Student: The target is a SnoaL-like domain-containing protein from a Gemmatimonadota bacterium.

Target sequence: MKYSFAFITLVVMAACSPANNGSATSTAMLTDREIVEALDAEMAEFTAGWAAGDPERLSDLYTEDAVRILHDVSEPIRGKDAIRAEWVARFASEEERSSEATINNVRLSYRVIGPDLVIVDGLYEIFDEEGDFGYRGFWSTVERIRDGVARIVFETAGEYKVE

Starting minibinder: MSDEDEEDRIELILVYINDEEAAEKIADRLREKYEDRDNVSVDLTEEEVGGKPVYKVSVYKDEDDEDDEDEVDIEDIIKIMLRR

This is the structural model for those sequences.
């Protein structure tokens, strides 16, 4: 059950002394609207960059010190430059298939874990050039959201065993 | 249409897709599944991102209906969004 923000704002501002309690910094937790807008923009960029096979666009979604842990890479990938290089290698190894492949990228939920930090989890499926099921997997990220922009600080992803 | 509907809706789940036909089929299946539910809505939105179209299918539920006995089963939506 959620009521309009106007009702909540009225209660807070009218309940006690001047709104100097914590008003000096708006470091309060992100609102759901702020989170969803930032995450949507990031997922749209990821999906477009993936579809274009563009490692630069994808790597821009990560922080400079981000870490990726992938089921098919033997070591953690540390830092944006290494992440970009892995995207370059990945697109090169699946060049023909990836240019025609499609992705269904599902966001399942998110959970706020700090003033500007959110954990996000999701699923994905990749379909080949003929539209046939290729593989499915999972992903989870830690996102830093600042000034309406979400960037990946940590990501883990992998494939489910196909039966 | 207008994003003003978001003030009264809770996003349950969404999918981003780089294939228009797949997105339309998923939205159609979800709309059919929930056609009898006045408190559930399905949006299909095309977004132009750096010259590349992507498609978002979102499922929402009215925020005032959280006491409703007819709970939405997220697993059913996931199956449709992943073409299972």
């Amino acid at each position: 059950m959620k009521y309009s923000f106007a009702f909540i704002t009225l209660v807070v501002m009218a309940a006690c002394s001047p709104a100097n309690n914590g008003s000096a910094t708006s470091t309060a937790m992100l609102t759901d609207r702020e989170i969803v807008e930032a995450l949507d923009a990031e997922m749209a960029e990821f999906t477009a960059g993936w579809a274009a096979g563009d490692p630069e666009r994808l790597s821009d979604l990560y922080t400079e010190d981000a870490v990726r842990i992938l089921h098919d890479v033997s070591e953690p990938i540390r830092g944006k430059d290494a992440i970009r290089a892995e995207w370059v290698a990945r697109f090169a190894s699946e060049e023909e298939r990836s240019s025609e492949a499609t992705i269904n990228n599902v966001r399942l939920s998110y959970r706020v874990i700090g003033p500007d930090l959110v954990i996000v989890d999701g699923l994905y499926e990749i379909f080949d050039e003929e539209g046939d099921f290729g593989y499915r997997g999972f992903w989870s990220t830690v996102e830093r959201i600042r000034d309406g922009v979400a960037r990946i600080v940590f990501e883990t992803a992998g494939e489910y065993k196909v039966e | 249409m207008s994003d003003e509907d978001e003030e009264d809706r809770i996003e349950l789940i969404l999918v981003y897709i780089n294939d228009e036909e797949a997105a339309e089929k998923i939205a159609d299946r979800l709309r059919e599944k929930y056609e009898d539910r006045d408190n559930v809505s399905v949006d299909l939105t095309e977004e132009e991102v750096g010259g590349k179209p992507v498609y978002k299918v979102s499922v929402y539920k009215d925020e005032d209906d959280e006491d409703d006995e007819d709970e939405v089963d997220i697993e059913d939506i996931i199956k449709i969004m992943l073409r299972r």

Tutor: Every structure and effect we discuss is predicted by computer, not measured.

Student: The first round makes M81L and L82M in the binder's second helix. What happens?

Tutor: Met81 touches target Val106 and makes a backbone hydrogen bond to Asn104, while Leu82 rests against target Val106, Leu123 and Glu125. With both swaps, predicted binding is much weaker. Leu81 lacks the hydrogen bond, and Met82 moves to target Arg136. Leaving that partly hydrophobic patch may be costly, though neither swap is isolated.

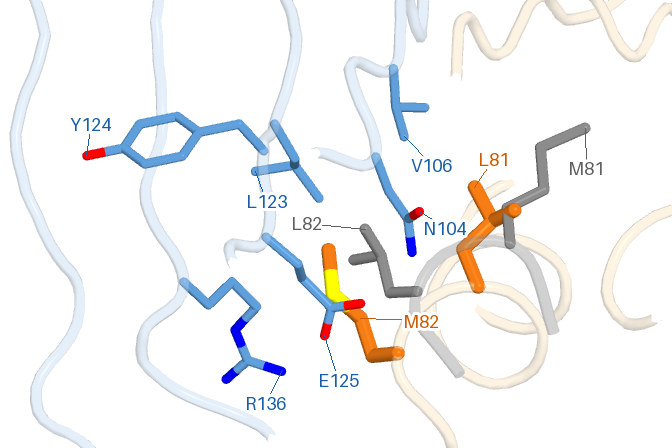
M81L and L82M near target Asn104, Val106, Leu123 and Arg136, with old side chains gray, new ones orange and target residues blue. Dashes in these pictures mark polar contacts in a single prediction; the text goes by what most predictions agree on, which may be fewer bonds.

Student: Back on the starting design, what about the loop swaps N18R and R83Y?

Tutor: Asn18 hydrogen-bonds to the target backbone at Ala101 and Ile103, and Arg83 to target Asn104. The pair is expected to hurt badly. The variant cannot be placed reliably, so its contacts are unknown. Perhaps arginine is too long to reproduce asparagine's bonds.

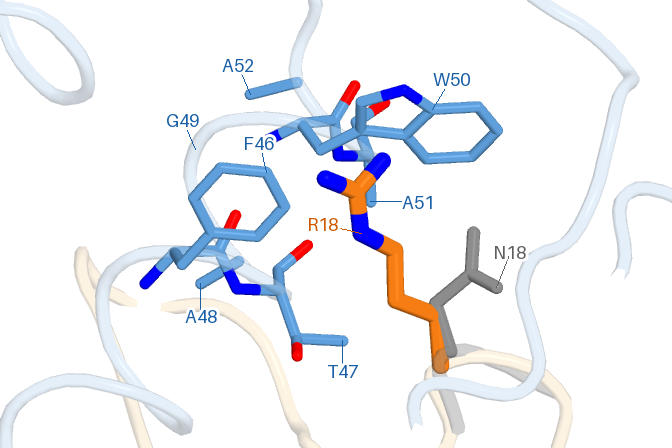
N18R, overlaid on the earlier pose, near target Thr47, Trp50 and Ala51.

Student: And V54N, E66S and L82F?

Tutor: Val54, on the third strand, meets the target helix at Ala44, Thr47 and Ala48. Leu82 covers its patch, and loop residue Glu66 has no stable partner. This variant is predicted to bind far worse. Its position is uncertain, but polar asparagine may suit that helix face poorly, and phenylalanine may crowd the patch.

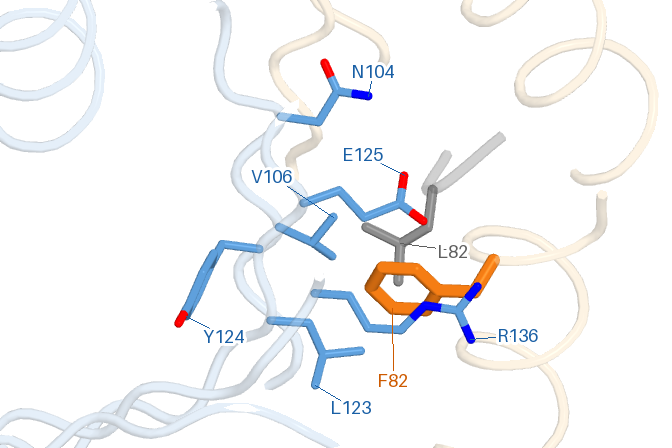
L82F beside target Val106, Leu123 and Glu125.

Student: What do E47W, V54I and E66M do?

Tutor: Glu47, on the second strand, grazes target Ala44, which Val54 also touches; Glu66 is free. The modelled interaction gets much weaker. No dependable arrangement emerges, so crowding against the target helix is only a guess.

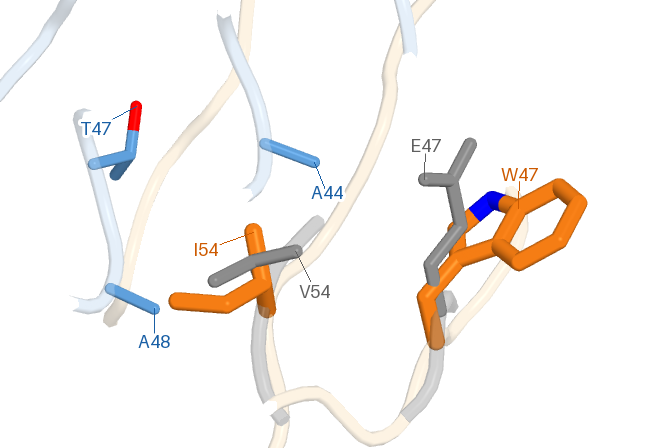
V54I and E47W near target Ala44, Thr47 and Ala48.

Student: How about L14A and D19N?

Tutor: Leu14, on the first strand, lies against target Met43 and Arg107 and pairs backbones with the latter. Loop residue Asp19 touches target Thr102. These swaps are predicted to strengthen binding, and the variant becomes the baseline. Ala14 keeps only the backbone bond, Asn19 keeps its contact, and binder Tyr16 and Gly50 gain hydrogen bonds to target Asp40 and Arg57, respectively. A smaller side chain may let the strand settle, or losing a negative charge may suit this acidic target.

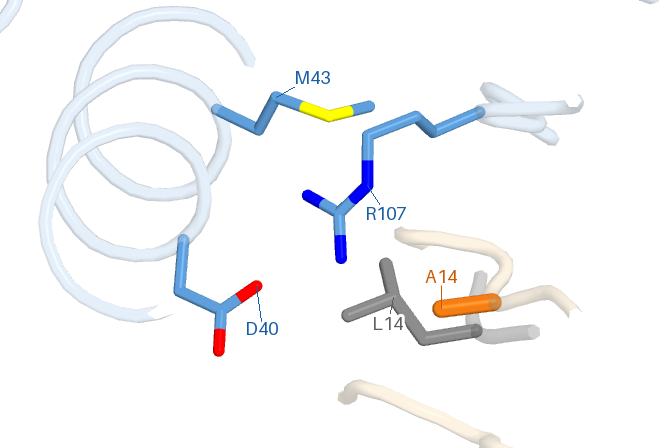
L14A beside target Asp40, Met43 and Arg107.

Student: From there, what about Y16F, K52V and R83T?

Tutor: Tyr16, on the first strand, touches target Asp40, Met43 and Ala44. Lys52, on the third, lies over target Ala48 and Ala52, and Arg83's backbone bonds to target Asn104. Predicted binding is far weaker. With no trustworthy pose, contacts cannot show which swap is responsible.

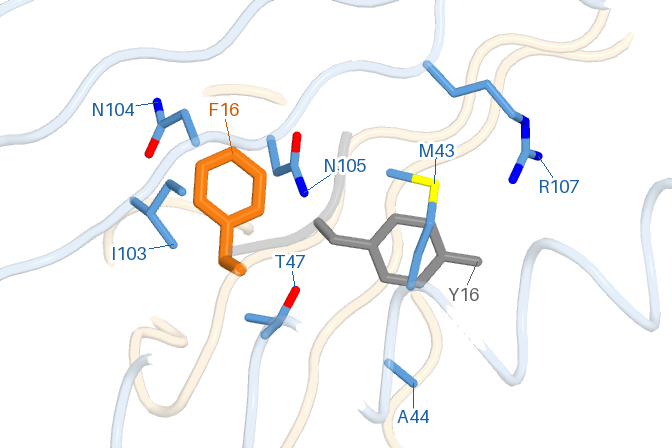
Y16F, overlaid on the earlier pose, near target Met43, Ala44 and Asn105.

Student: And V15A with R83I?

Tutor: Val15 lies along target strand residues Asn104, Asn105 and Val106, and Arg83 has that backbone bond. Predicted binding is about the same, so the baseline stays. Ala15 only skims the strand, while Ile83 touches target Phe127 and bonds through its backbone to Glu125. Gains may offset losses, or neither side chain may matter much.

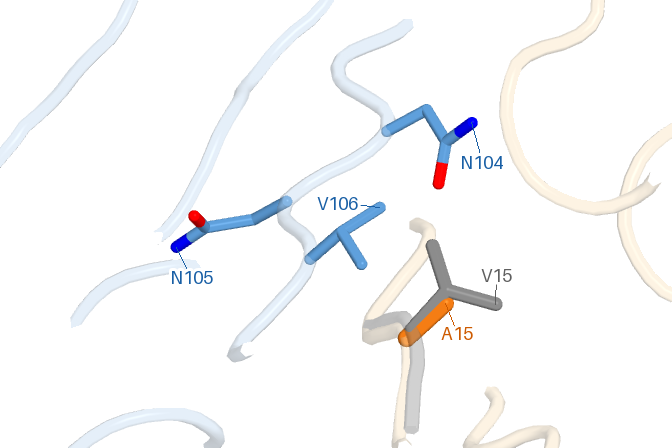
V15A beside target Asn104, Asn105 and Val106.

Student: What if V15A comes with Y16F and E63K?

Tutor: Val15 lies along the target strand, Tyr16 hydrogen-bonds to target Asp40, and loop residue Glu63 has no lasting contact. The combination is expected to help, and all three swaps join the baseline. Phe16 loses that bond but keeps the helix packing and its backbone bond to target Asn105. Ala15 makes light contact and Lys63 nothing steady, while Leu82 gains a backbone bond to target Arg136. The hydroxyl seems dispensable, and Y16F alone probably doesn't explain the sixth round, but no single swap can take the credit.

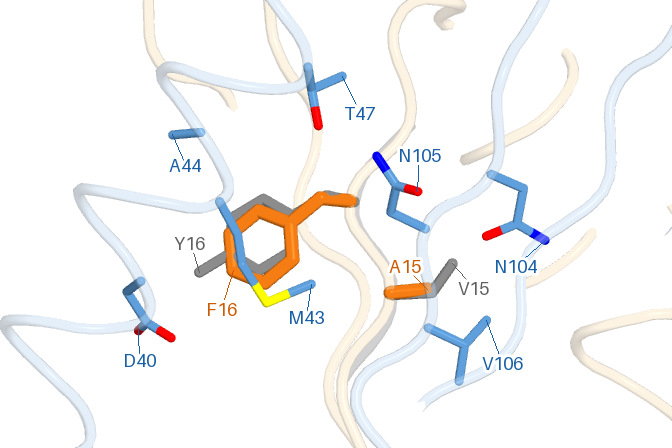
Y16F and V15A near target Asp40, Met43, Ala44 and Asn105.

Student: What comes of S2T and D3E?

Tutor: Ser2 and Asp3 sit in the binder's opening loop, without steady target partners. The modelled interaction hardly changes, and neither swap is kept. The replacements are equally unengaged, which probably explains it.

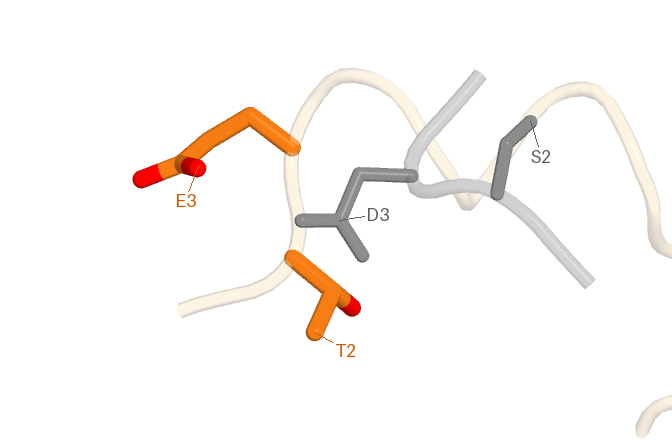
S2T and D3E, with the old binder overlaid on the new pose and no target residue close enough to draw.

Student: And D5E with E6K, in the same loop?

Tutor: Asp5 forms a salt bridge with target Arg33, which Glu6 brushes. Predicted binding holds level, so the baseline stands. Both contacts disappear, suggesting that this bridge contributes little.

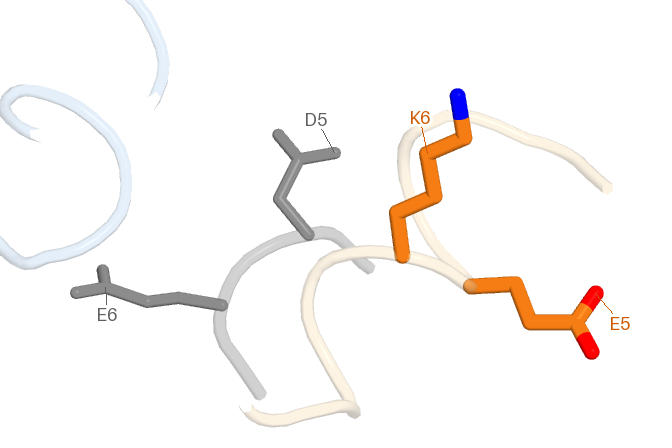
D5E and E6K, with the old binder overlaid on the new pose and no target residue within drawing range.

Student: How do D3E, I13V and N39D fare?

Tutor: Only Ile13, on the first strand, engages the target, at Val106 and Leu108. The variant is predicted to bind about equally well and is set aside. Val13 makes lighter contact, perhaps offset as Asn19 gains a hydrogen bond to target Thr102 and binder Ile78 reaches target Leu123.

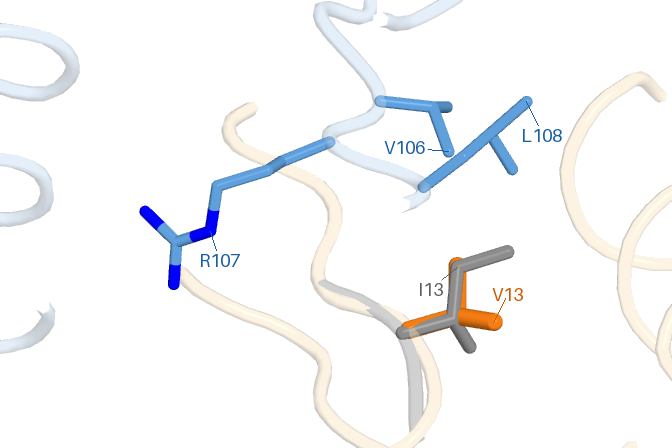
I13V beside target Val106, Arg107 and Leu108.

Student: What about V49I and L82E?

Tutor: Val49, on the second strand, touches target Ala44, Glu45 and Ala48, and Leu82 still covers target Val106, Leu123 and Glu125. The pair is predicted to weaken binding. Ile49 keeps valine's contacts, though neighbouring Gly50 loses its bond to target Arg57. Glu82 gains a salt bridge with target Arg136, but gives up the hydrophobic contacts and puts negative charge beside target Glu125, probably a poor trade.

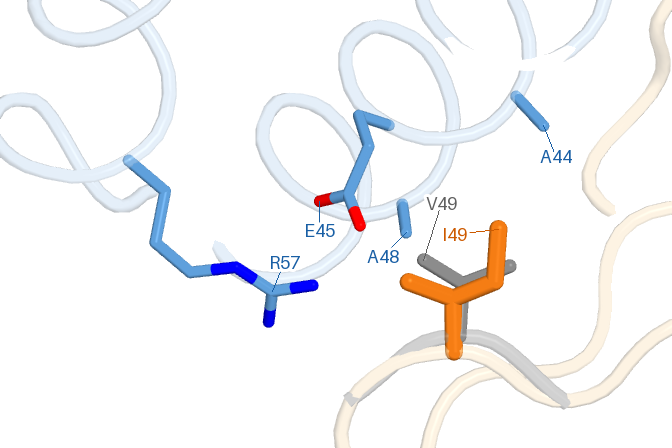
V49I near target Ala44, Glu45, Ala48 and Arg57.

Student: And I13V with D28E and R83T?

Tutor: Ile13 meets target Val106 and Leu108, Arg83 grazes target Glu125 and Arg136, and Asp28, in the binder's first helix, has no regular partner. These swaps are expected neither to help nor to hurt, and aren't kept. Val13 still reaches target Leu108, and Thr83 brushes target Glu125, so shorter side chains seem tolerable at both.

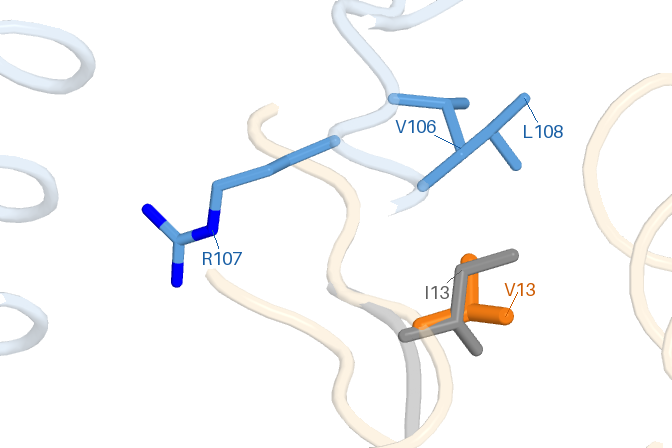
I13V with target Val106, Arg107 and Leu108.

Student: What do D3E, S41V and R83T give?

Tutor: Asp3 and second-strand Ser41 have no stable target contact, and Arg83 only glancing ones. Predicted binding is essentially unchanged, and the baseline remains. Only Thr83 reaches the target, faintly at Glu125, so these positions look peripheral.

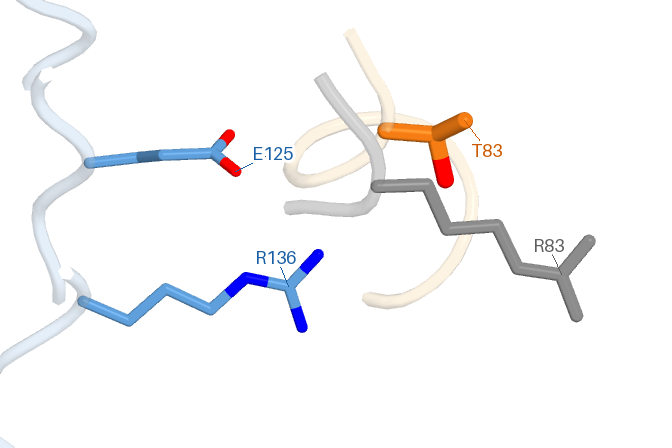
R83T near target Glu125 and Arg136.

Student: And I17E, L82G and R84N?

Tutor: First-strand Ile17 touches target Asn104, Leu82 holds its patch, and the binder's terminal Arg84 leans on target Phe127. The modelled interaction gets far weaker. Glu17 keeps its contact, but Gly82 only skims target Glu125 and Arg136, and Asn84 brushes target Phe133. Losing leucine's packing is a likely cause, and glycine may loosen the helix, though the other swaps could contribute.

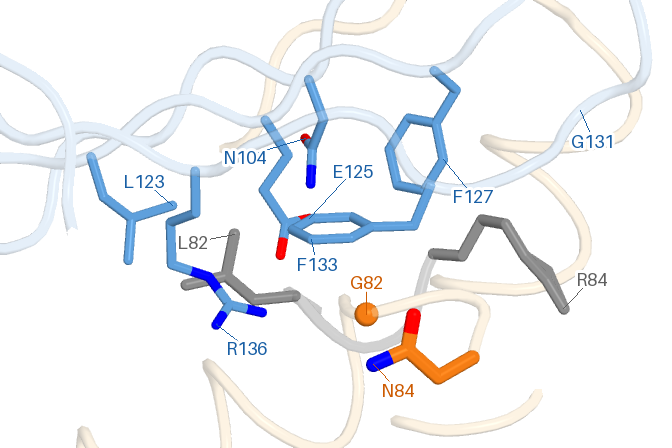
L82G and R84N near target Leu123, Glu125, Phe127, Phe133 and Arg136.

Student: Which design is best overall?

Tutor: The eighth round's, carrying L14A, V15A, Y16F, D19N and E63K. It is predicted to bind far better than the start, with a confidently modelled interface.

Final sequence: MSDEDEEDRIELIAAFINNEEAAEKIADRLREKYEDRDNVSVDLTEEEVGGKPVYKVSVYKDKDDEDDEDEVDIEDIIKIMLRR

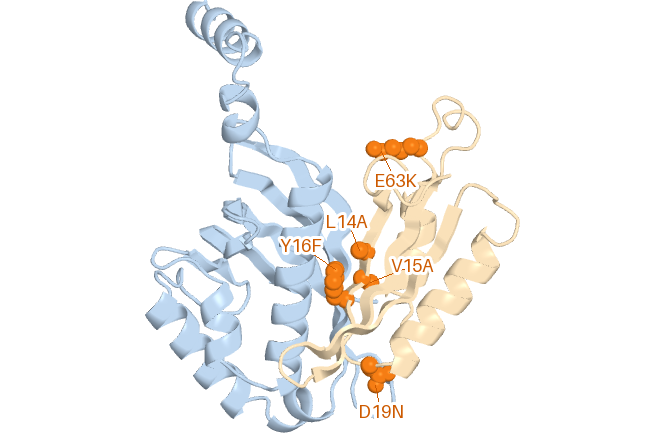
The final complex, with the target pale blue, the binder pale orange and side chains that differ from the start as orange spheres.

Student: So what does this target want from a binder?

Tutor: The predictions favor a strand whose backbone, at binder positions 14 and 16, pairs with target Arg107 and Asn105. Alanine suffices at 14 and 15, with an aromatic ring at 16 against the target helix and isoleucine or valine at 13. They also favor keeping Asn18 for hydrogen bonds to the target backbone, compact Val49 and Val54 against the helix alanines, and Leu82 on target Val106 and Leu123.

Avoid disturbing binder positions 18, 54 and 82, especially with an acid or glycine at 82. Every variant that changes them is predicted to bind worse, although always with other swaps present. The binder's opening loop and position 83 appear more forgiving.